A proline marks the spot where a loop turns into a helix on this target, an ArsR family transcriptional regulator from the Rhizobium/Agrobacterium group. Around it lie hydroxyl-bearing residues, exposed hydrophobic side chains and several acidic groups. The binder is a nanobody, numbered sequentially along its chain. All structures and binding effects described here are computed predictions, not laboratory measurements.

Target sequence: MKSYTTHWSFDRLEASRVLGVLANPHRLLVLGLLIDEEWDVGRLAKKLKLSQSALSQHLRILRDAHLVSTRRDGQMVYYSSTSPEILHILELLNDDFMPVEERKAVAG

Starting nanobody: QVQLQESGGGLVQAGGSLRLSCAASGSTSSIERMGWYRQAPGKQREFVAISSEKLNVYAGSVKGRFTISRDNAKNTVYLQMNSLEPEDTAVYYCNVGANARKYWGQGTQVTVSA

Co-folded model of the target and the binder:
Amino acid sequence: MKSYTTHWSFDRLEASRVLGVLANPHRLLVLGLLIDEEWDVGRLAKKLKLSQSALSQHLRILRDAHLVSTRRDGQMVYYSSTSPEILHILELLNDDFMPVEERKAVAG
Amino acid sequence: QVQLQESGGGLVQAGGSLRLSCAASGSTSSIERMGWYRQAPGKQREFVAISSEKLNVYAGSVKGRFTISRDNAKNTVYLQMNSLEPEDTAVYYCNVGANARKYWGQGTQVTVSA
């Protein structure tokens, strides 16, 4: 079977899987926090103003996609991310998307 | 676990250069990334640069001026900082990700005078 040749020759299946996981504002915010620091679930839920059950659903999606890691310390479960691909995407988004508050302040 | 030893900070005039180093010891086989964050007075700690086996990533404010590199044999990460500006003044923290943990150095002061 002859594949279509294009300049954009990256692994489309893997990229689509990752981008699909990132296509949620809550999961983008979760990854932004986890790429910088470790967080336990309780503190992360408070930071995001989500119930722990809603946050747990997002964390399961991220964990199943291998974008975050966990460790236990007694009864506490901590999350973090060391994915360089995620960090690279977040920096691209920082470059291309100004925060809404910043745009309104500049425009007003 | 992982112990970090930082060096290379100091006082420099604008336009000058500094090279930061951070050597990791202990359980180093699990290190997935090594890099740098910084915290200026009155500001939140911010990402500067990180190095992994696949790629290096830089904050937009330092691209083209800072270069991160890594010596895997020594488990050491370097930050070459060129064309320094007064806005680069901060405490620079080494950061290492390993085994679902984040390790932080004690920080080294970089001061850039006008």
């Amino acid at each position: 079977m002859k594949s279509y040749t294009t300049h954009w020759s990256f692994d489309r299946l893997e990229a689509s899987r990752v981008l699909g996981v990132l296509a949620n504002p809550h999961r983008l915010l979760v990854l932004g926090l986890l790429i910088d620091e470790e967080w336990d679930v309780g503190r992360l839920a408070k930071k995001l103003k989500l119930s722990q059950s809603a946050l747990s659903q997002h964390l399961r999606i991220l964990r199943d996609a291998h974008l975050v890691s966990t460790r236990r310390d007694g009864q506490m479960v901590y999350y973090s991310s060391t994915s360089p691909e995620i960090l690279h995407i977040l920096e691209l988004l920082n470059d291309d998307f100004m925060p809404v508050e910043e745009r309104k302040a500049v425009a007003g | 676990q992982v112990q970090l030893q930082e060096s290379g900070g100091g006082l420099v005039q604008a336009g000058g250069s500094l090279r930061l180093s951070c050597a990791a010891s202990g359980s180093t086989s699990s290190i997935e990334r090594m890099g740098w964050y910084r915290q200026a007075p009155g500001k939140q700690r911010e990402f500067v640069a990180i190095s992994s086996e696949k790629l290096n990533v830089y904050a937009g404010s330092v691209k083209g001026r800072f270069t991160i590199s890594r010596d895997n044999a020594k488990n050491t990460v370097y930050l070459q900082m060129n064309s320094l500006e007064p806005e680069d003044t901060a405490v620079y923290y080494c950061n290492v990700g390993a085994n679902a943990r984040k390790y932080w150095g004690q920080g080294t002061q970089v001061t850039v005078s006008a």

The nanobody's CDR2 loop lies along the target helix carrying Pro84, Glu85, Leu87 and His88. CDR1 meets the target's Thr82 and Ile35, while CDR3 reaches its Arg71, Ser80 and the stretch from Leu34 to Glu38. Each candidate is built from and compared with the baseline, the best design so far.

## Candidate 1: position 101

Changing arginine 101 to proline in CDR3 is predicted to destabilize the complex. The arginine rests against the target's Arg71 despite their like charges, whereas the proline variant cannot be placed reliably. Proline removes that repulsion, but it also shortens the side chain and restricts the backbone, which may cost more.

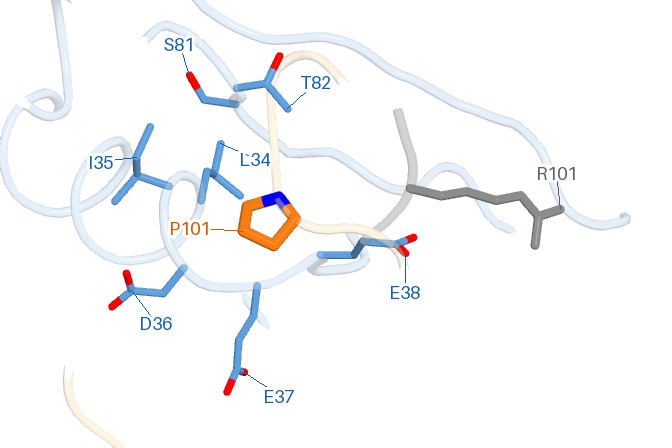
Arginine 101 to proline, overlaid on the earlier pose near target Ile35, Glu37 and Thr82, with the old side chain gray, the new one orange and target residues blue. The close-ups each come from a single predicted structure, whose polar contacts are dashed; the text counts only contacts that most of the models share.

## Candidate 2: positions 55 and 100

With leucine 55 to phenylalanine and alanine 100 to glycine, predicted binding is weaker. In the baseline, CDR2's Leu55 touches the target's Pro84, and the backbone of CDR3's Ala100 hydrogen-bonds to the target's Ser80. The variant's docking is uncertain, so its contacts offer no explanation and neither replacement can be blamed alone.

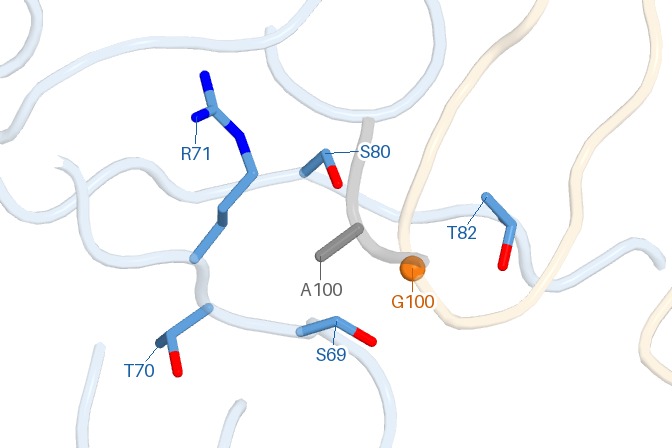
Alanine 100 to glycine, with target Ser69, Arg71 and Ser80.

## Candidate 3: positions 33 and 101

Pairing arginine 33 to leucine with arginine 101 to tyrosine leaves predicted binding about the same. In CDR1, leucine gives up a hydrogen bond to the target's Ile35 backbone, keeps Thr82 and reaches Pro84. Tyrosine still leans on the target's Arg71, without the repulsion, and the binder's Lys102 gains contact with target Ser80. Gains and losses may cancel, and the baseline stays.

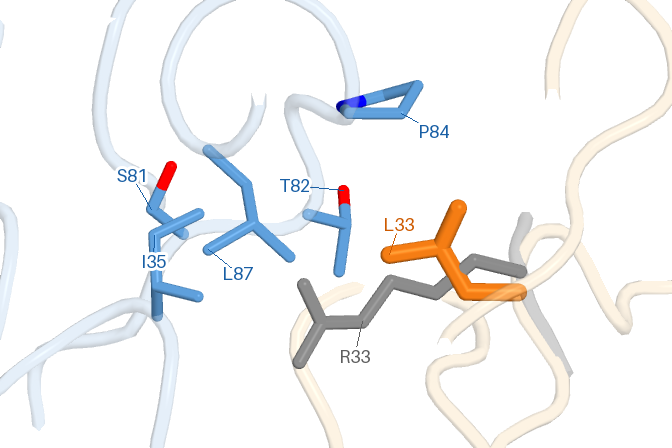
Arginine 33 to leucine, with target Ile35, Thr82 and Pro84.

## Candidate 4: positions 33 and 100

Together, arginine 33 to tyrosine and alanine 100 to glycine are predicted to stabilize the complex. Tyrosine loses the bond to target Ile35 but covers Thr82 and Pro84, while glycine keeps the backbone bond to target Ser80. Elsewhere, the binder's Ile50 gains Pro84, its Leu55 gains His88, and its Lys102 trades Glu38 for contact with Ile35. This suggests a resettled interface, though the credit cannot be divided. Both replacements enter the baseline.

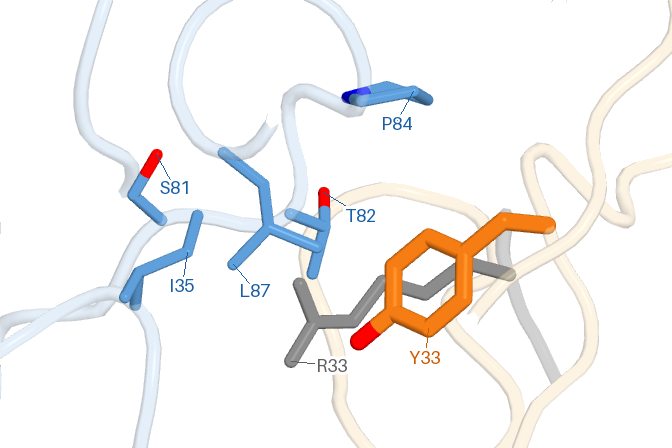
Arginine 33 to tyrosine, with target Ile35, Thr82 and Pro84.

## Candidate 5: positions 33 and 55

Tyrosine 33 to arginine, combined with leucine 55 to glycine, makes predicted binding much weaker. The tyrosine lies over target Thr82 and Pro84, and the leucine against His88; without them, no dependable arrangement emerges. Since the starting design accommodates arginine, stripping away the side chain at 55 is the likelier cause, though it is not tested alone.

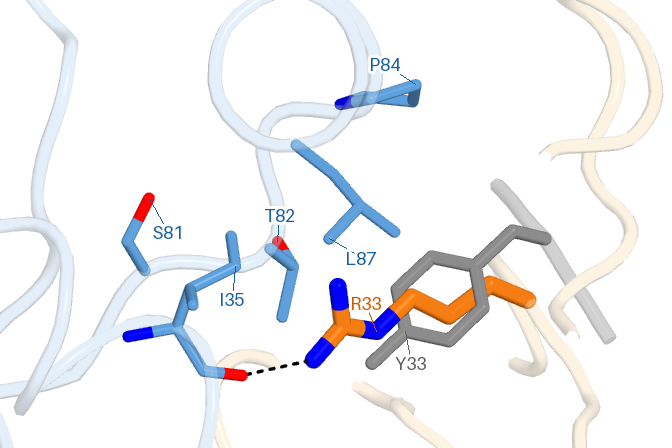
Tyrosine 33 to arginine, with target Ile35, Thr82 and Pro84.

## Candidate 6: positions 57 and 102

Replacing valine 57 with tyrosine and lysine 102 with tyrosine is predicted to destabilize the complex greatly. CDR2's valine nestles among target Leu87, His88 and Glu91. CDR3's lysine hydrogen-bonds to the backbone of target Ile35 and Ser81 and touches Ile35, Glu37 and Thr82. The variant has no clear docking position, perhaps because a bulky ring crowds one or both places.

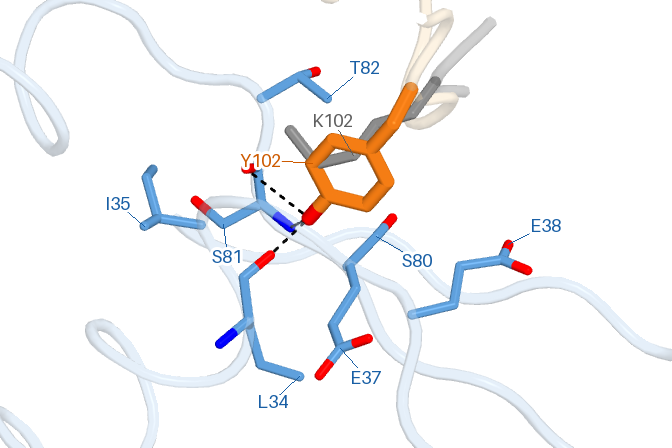
Lysine 102 to tyrosine, with target Ile35, Glu37, Ser81 and Thr82.

## Candidate 7: position 33

Tyrosine 33 to isoleucine leaves predicted binding essentially unchanged. Isoleucine keeps target Thr82 but loses Pro84. The binder's Arg45 gains a salt bridge to target Glu37, and its Lys102 swaps its contact against Ile35 for Glu38. An aromatic ring therefore seems dispensable here, although the baseline keeps tyrosine.

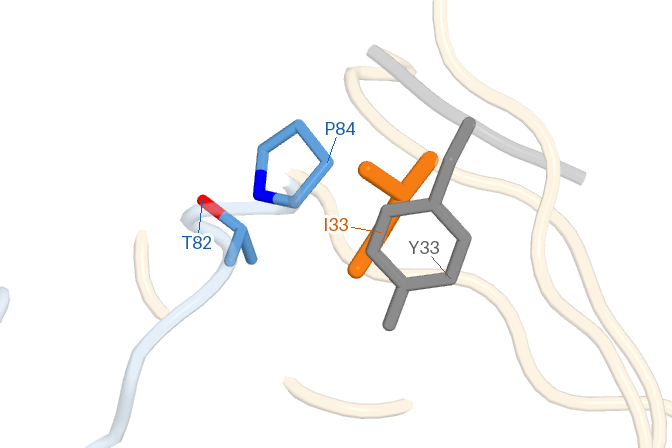
Tyrosine 33 to isoleucine, with target Thr82 and Pro84.

## Candidate 8: position 102

When lysine 102 becomes asparagine, predicted binding is far weaker. Lysine's long carbon chain and amino tip engage the target around Ile35, Glu37, Ser81 and Thr82, whereas asparagine leaves the docking unresolved. A short polar amide probably offers too little nonpolar surface for this spot and too little reach for lysine's hydrogen bonds.

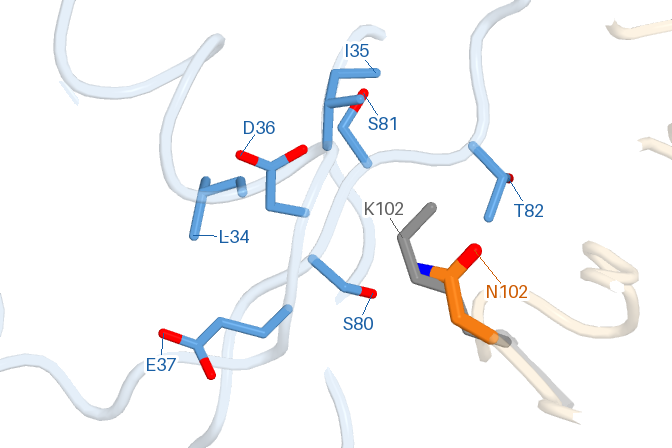
Lysine 102 to asparagine, with target Ile35, Glu37, Ser81 and Thr82.

## Candidate 9: position 52

Serine 52 to glutamate is predicted to destabilize the complex severely. The small CDR2 serine sits against the target's Pro84, and no reliable placement is found with glutamate. A larger, negative side chain plausibly fits poorly beside the nonpolar proline ring and the target's acidic Glu85.

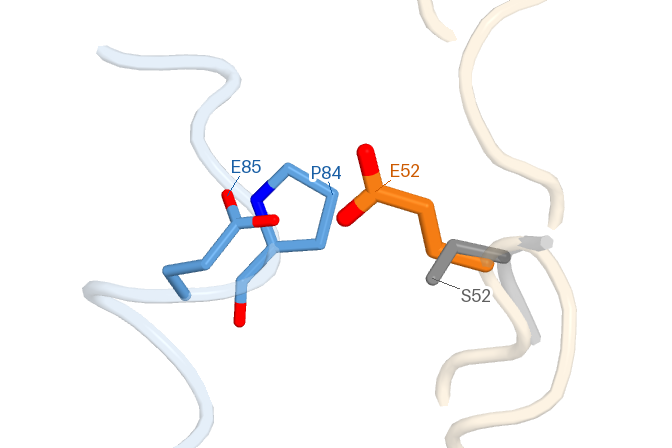
Serine 52 to glutamate, overlaid on the earlier pose beside target Pro84 and Glu85.

## Candidate 10: position 55

With leucine 55 to phenylalanine alone, predicted binding is stronger. Leucine touches only the target's His88, while phenylalanine spans Pro84, Glu85 and His88, so its broad ring probably covers this turn of helix better. The replacement joins the baseline. Candidate 2 also carries Phe55 and Gly100, but with Arg33 instead of Tyr33, so the surrounding sequence appears to matter.

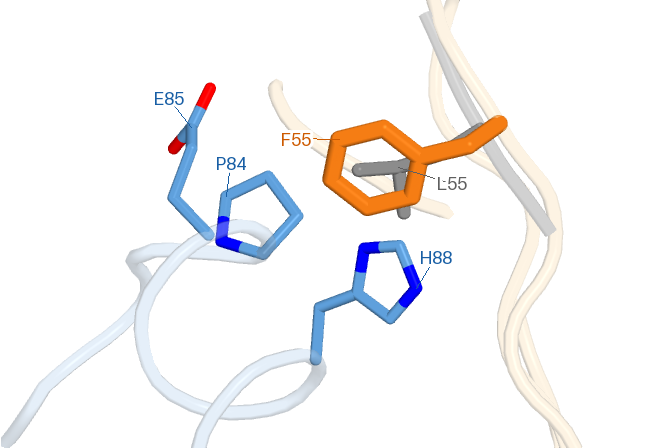
Leucine 55 to phenylalanine, with target Pro84, Glu85 and His88.

## Candidate 11: position 58

Changing tyrosine 58 to arginine in CDR2 weakens predicted binding. Both residues merely graze the target's Glu91, and arginine forms no salt bridge with it. The contacts do not explain the loss; tyrosine may help support the nanobody's own structure.

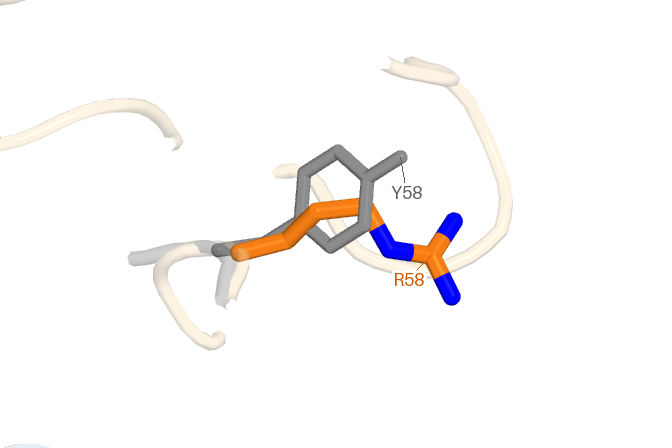
Tyrosine 58 to arginine, with no target residue close enough to be drawn.

## Candidate 12: positions 54 and 59

Lysine 54 to asparagine plus alanine 59 to tyrosine is predicted to destabilize the complex sharply. In CDR2, the lysine forms a salt bridge with target Glu85, and the alanine only brushes Glu91. The variant's placement is unreliable. Lost charge, added bulk or both could be responsible.

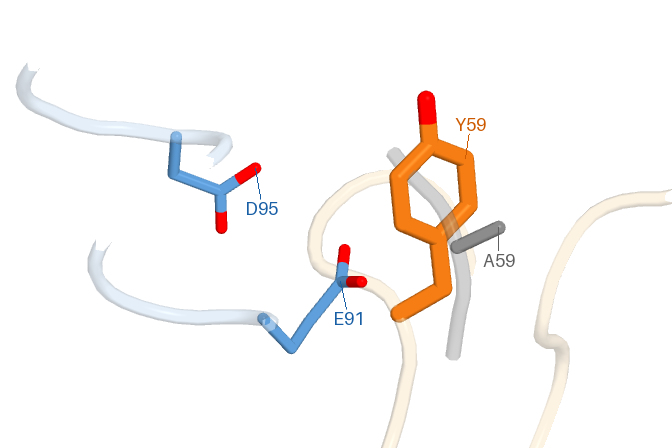
Alanine 59 to tyrosine, with target Glu91 and Asp95.

## Candidate 13: positions 32 and 54

Glutamate 32 to glutamine and lysine 54 to histidine make little difference to predicted binding. Glutamine preserves CDR1's hydrogen bond to target Thr82, so that bond needs no charge. Histidine loses the salt bridge to target Glu85 and finds no lasting partner. The bridge thus looks dispensable, shifting suspicion toward Tyr59 in candidate 12. The baseline is retained.

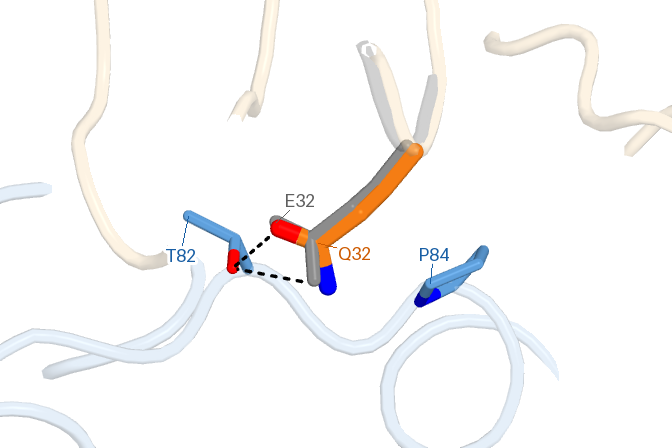
Glutamate 32 to glutamine, with target Thr82 and Pro84.

## Candidate 14: positions 58 and 100

After tyrosine 58 to arginine and glycine 100 to tyrosine, predicted binding is much weaker. The baseline has a glancing contact from Tyr58 to target Glu91 and a backbone bond from Gly100 to target Ser80; the variant has no trustworthy arrangement. Arg58 alone does less harm, suggesting that a large ring at 100 adds to the damage, perhaps by obstructing the backbone's close approach.

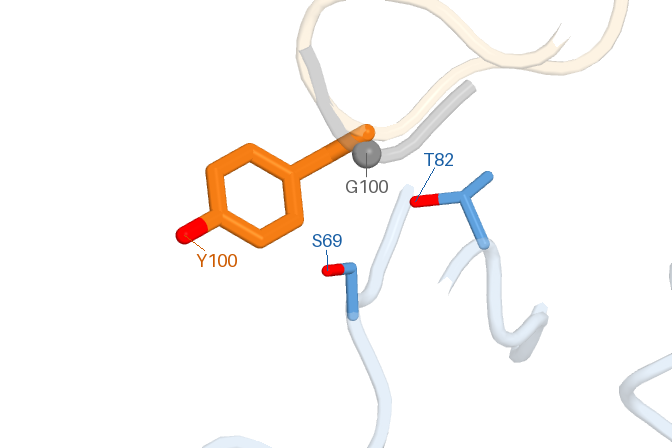
Glycine 100 to tyrosine, with target Ser69 and Thr82.

## Candidate 15: positions 33 and 102

The combination of tyrosine 33 to arginine and lysine 102 to leucine is predicted to stabilize the complex. Arginine gives up contact with target Thr82 and Pro84 but restores the hydrogen bond to the Ile35 backbone. Leucine loses lysine's bonds to target Ile35 and Ser81, keeps Glu37, and shifts from Ile35 and Asp36 toward Ser80 and Thr82. The two may share the work, with arginine satisfying the target's backbone while leucine supplies nonpolar contact. Neither is isolated, and both enter the baseline.

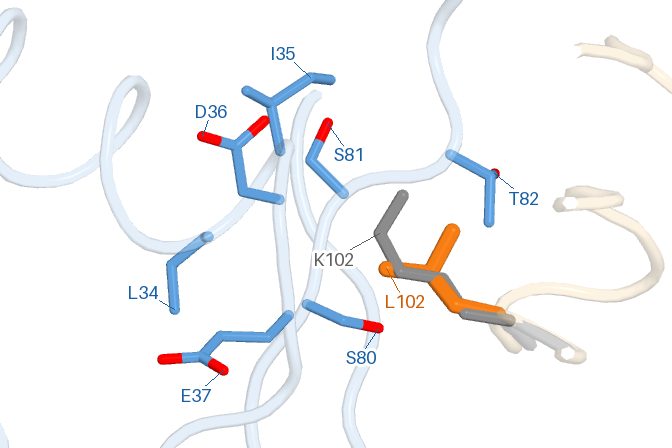
Lysine 102 to leucine, with target Ile35, Glu37, Ser80 and Thr82.

## Candidate 16: positions 55 and 102

Predicted binding is weaker with phenylalanine 55 to leucine and leucine 102 to methionine. Leu55 keeps target Pro84 and His88 but loses Glu85. Methionine leaves target Ser80 and adds Ile35 and Asp36. The binder's Arg33 gains target Thr82, while its Gly60 loses a backbone bond to Glu91. Given candidate 10, losing the ring could explain the decline, leaving methionine's own effect unclear.

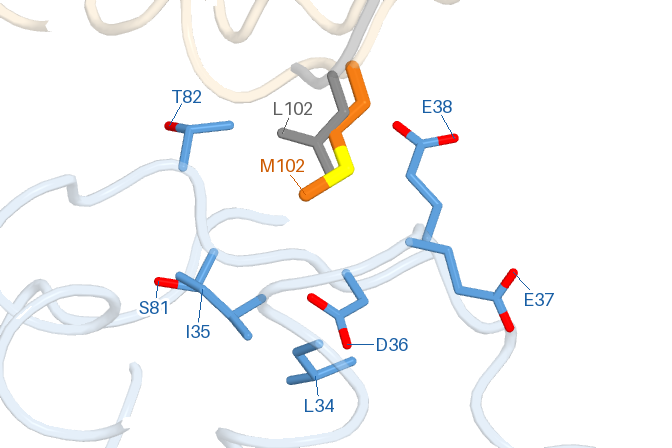
Leucine 102 to methionine, with target Ile35, Asp36, Glu37 and Thr82.

## Candidate 17: positions 97 and 102

Glycine 97 to serine with leucine 102 to aspartate is predicted to destabilize the complex heavily. In CDR3, the glycine only skims target Thr82, while the leucine lies against Glu37, Ser80 and Thr82. The variant's docking is unresolved. Aspartate is short and polar like the earlier asparagine, and it brings negative charge near target Glu37, making it the likelier cause, though serine may contribute.

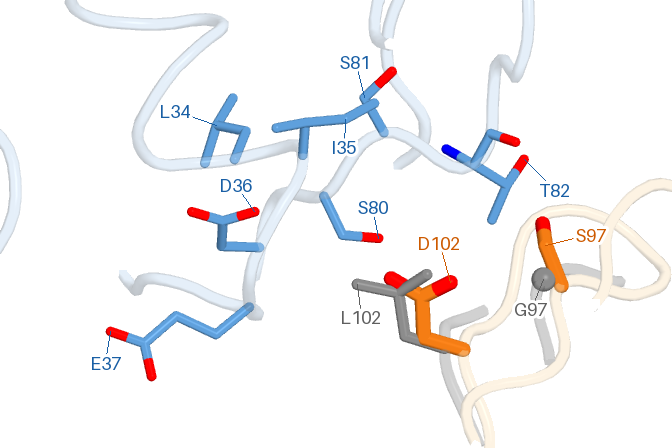
Leucine 102 to aspartate and glycine 97 to serine, overlaid on the earlier pose near target Asp36, Glu37 and Thr82.

## What this target wants

The best design is candidate 15, with a confidently modelled interface and far stronger predicted binding than the start. Its net replacements are leucine 55 to phenylalanine, alanine 100 to glycine and lysine 102 to leucine, with position 33 back at arginine.

Final nanobody: QVQLQESGGGLVQAGGSLRLSCAASGSTSSIERMGWYRQAPGKQREFVAISSEKFNVYAGSVKGRFTISRDNAKNTVYLQMNSLEPEDTAVYYCNVGANGRLYWGQGTQVTVSA

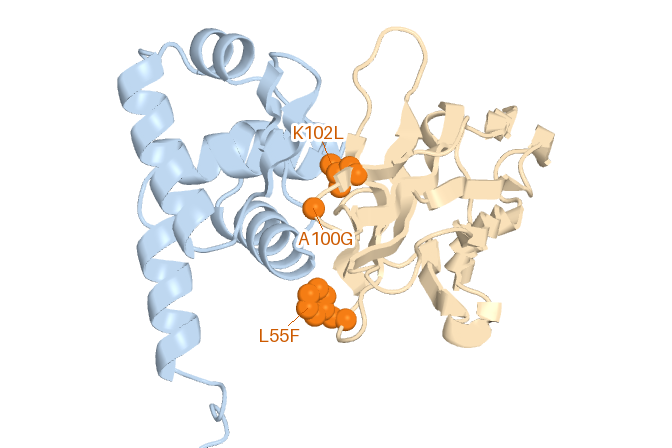
The final complex, with the target pale blue, the binder pale orange and side chains that differ from the start as orange spheres.

Along the target helix from Pro84 to Glu91, the predictions favor largely nonpolar cover from the binder's Phe47, Ile50, Phe55 and Val57, with a small residue at 52. Phe55 is the only gain shown by a single replacement. In CDR3, they favor a small residue at 100, whose backbone bonds to target Ser80, and a side chain with substantial nonpolar surface at 102, best leucine when paired with Arg33.

Polar contacts complete the modelled interface: binder Glu32 to target Thr82, Arg33 and Tyr37 to the Ile35 backbone, Tyr37 to Asp36, Gly60 to Glu91, and Lys63 to Asp95. Position 33 accepts several large side chains, and the charges at 32, 54 and 101 appear negotiable.

The predictions disfavor glutamate at 52, arginine at 58, proline at 101 and short polar residues at 102. On the less certain evidence of paired replacements, they also argue against glycine at 55 and tyrosine at 57, 59, 100 or 102.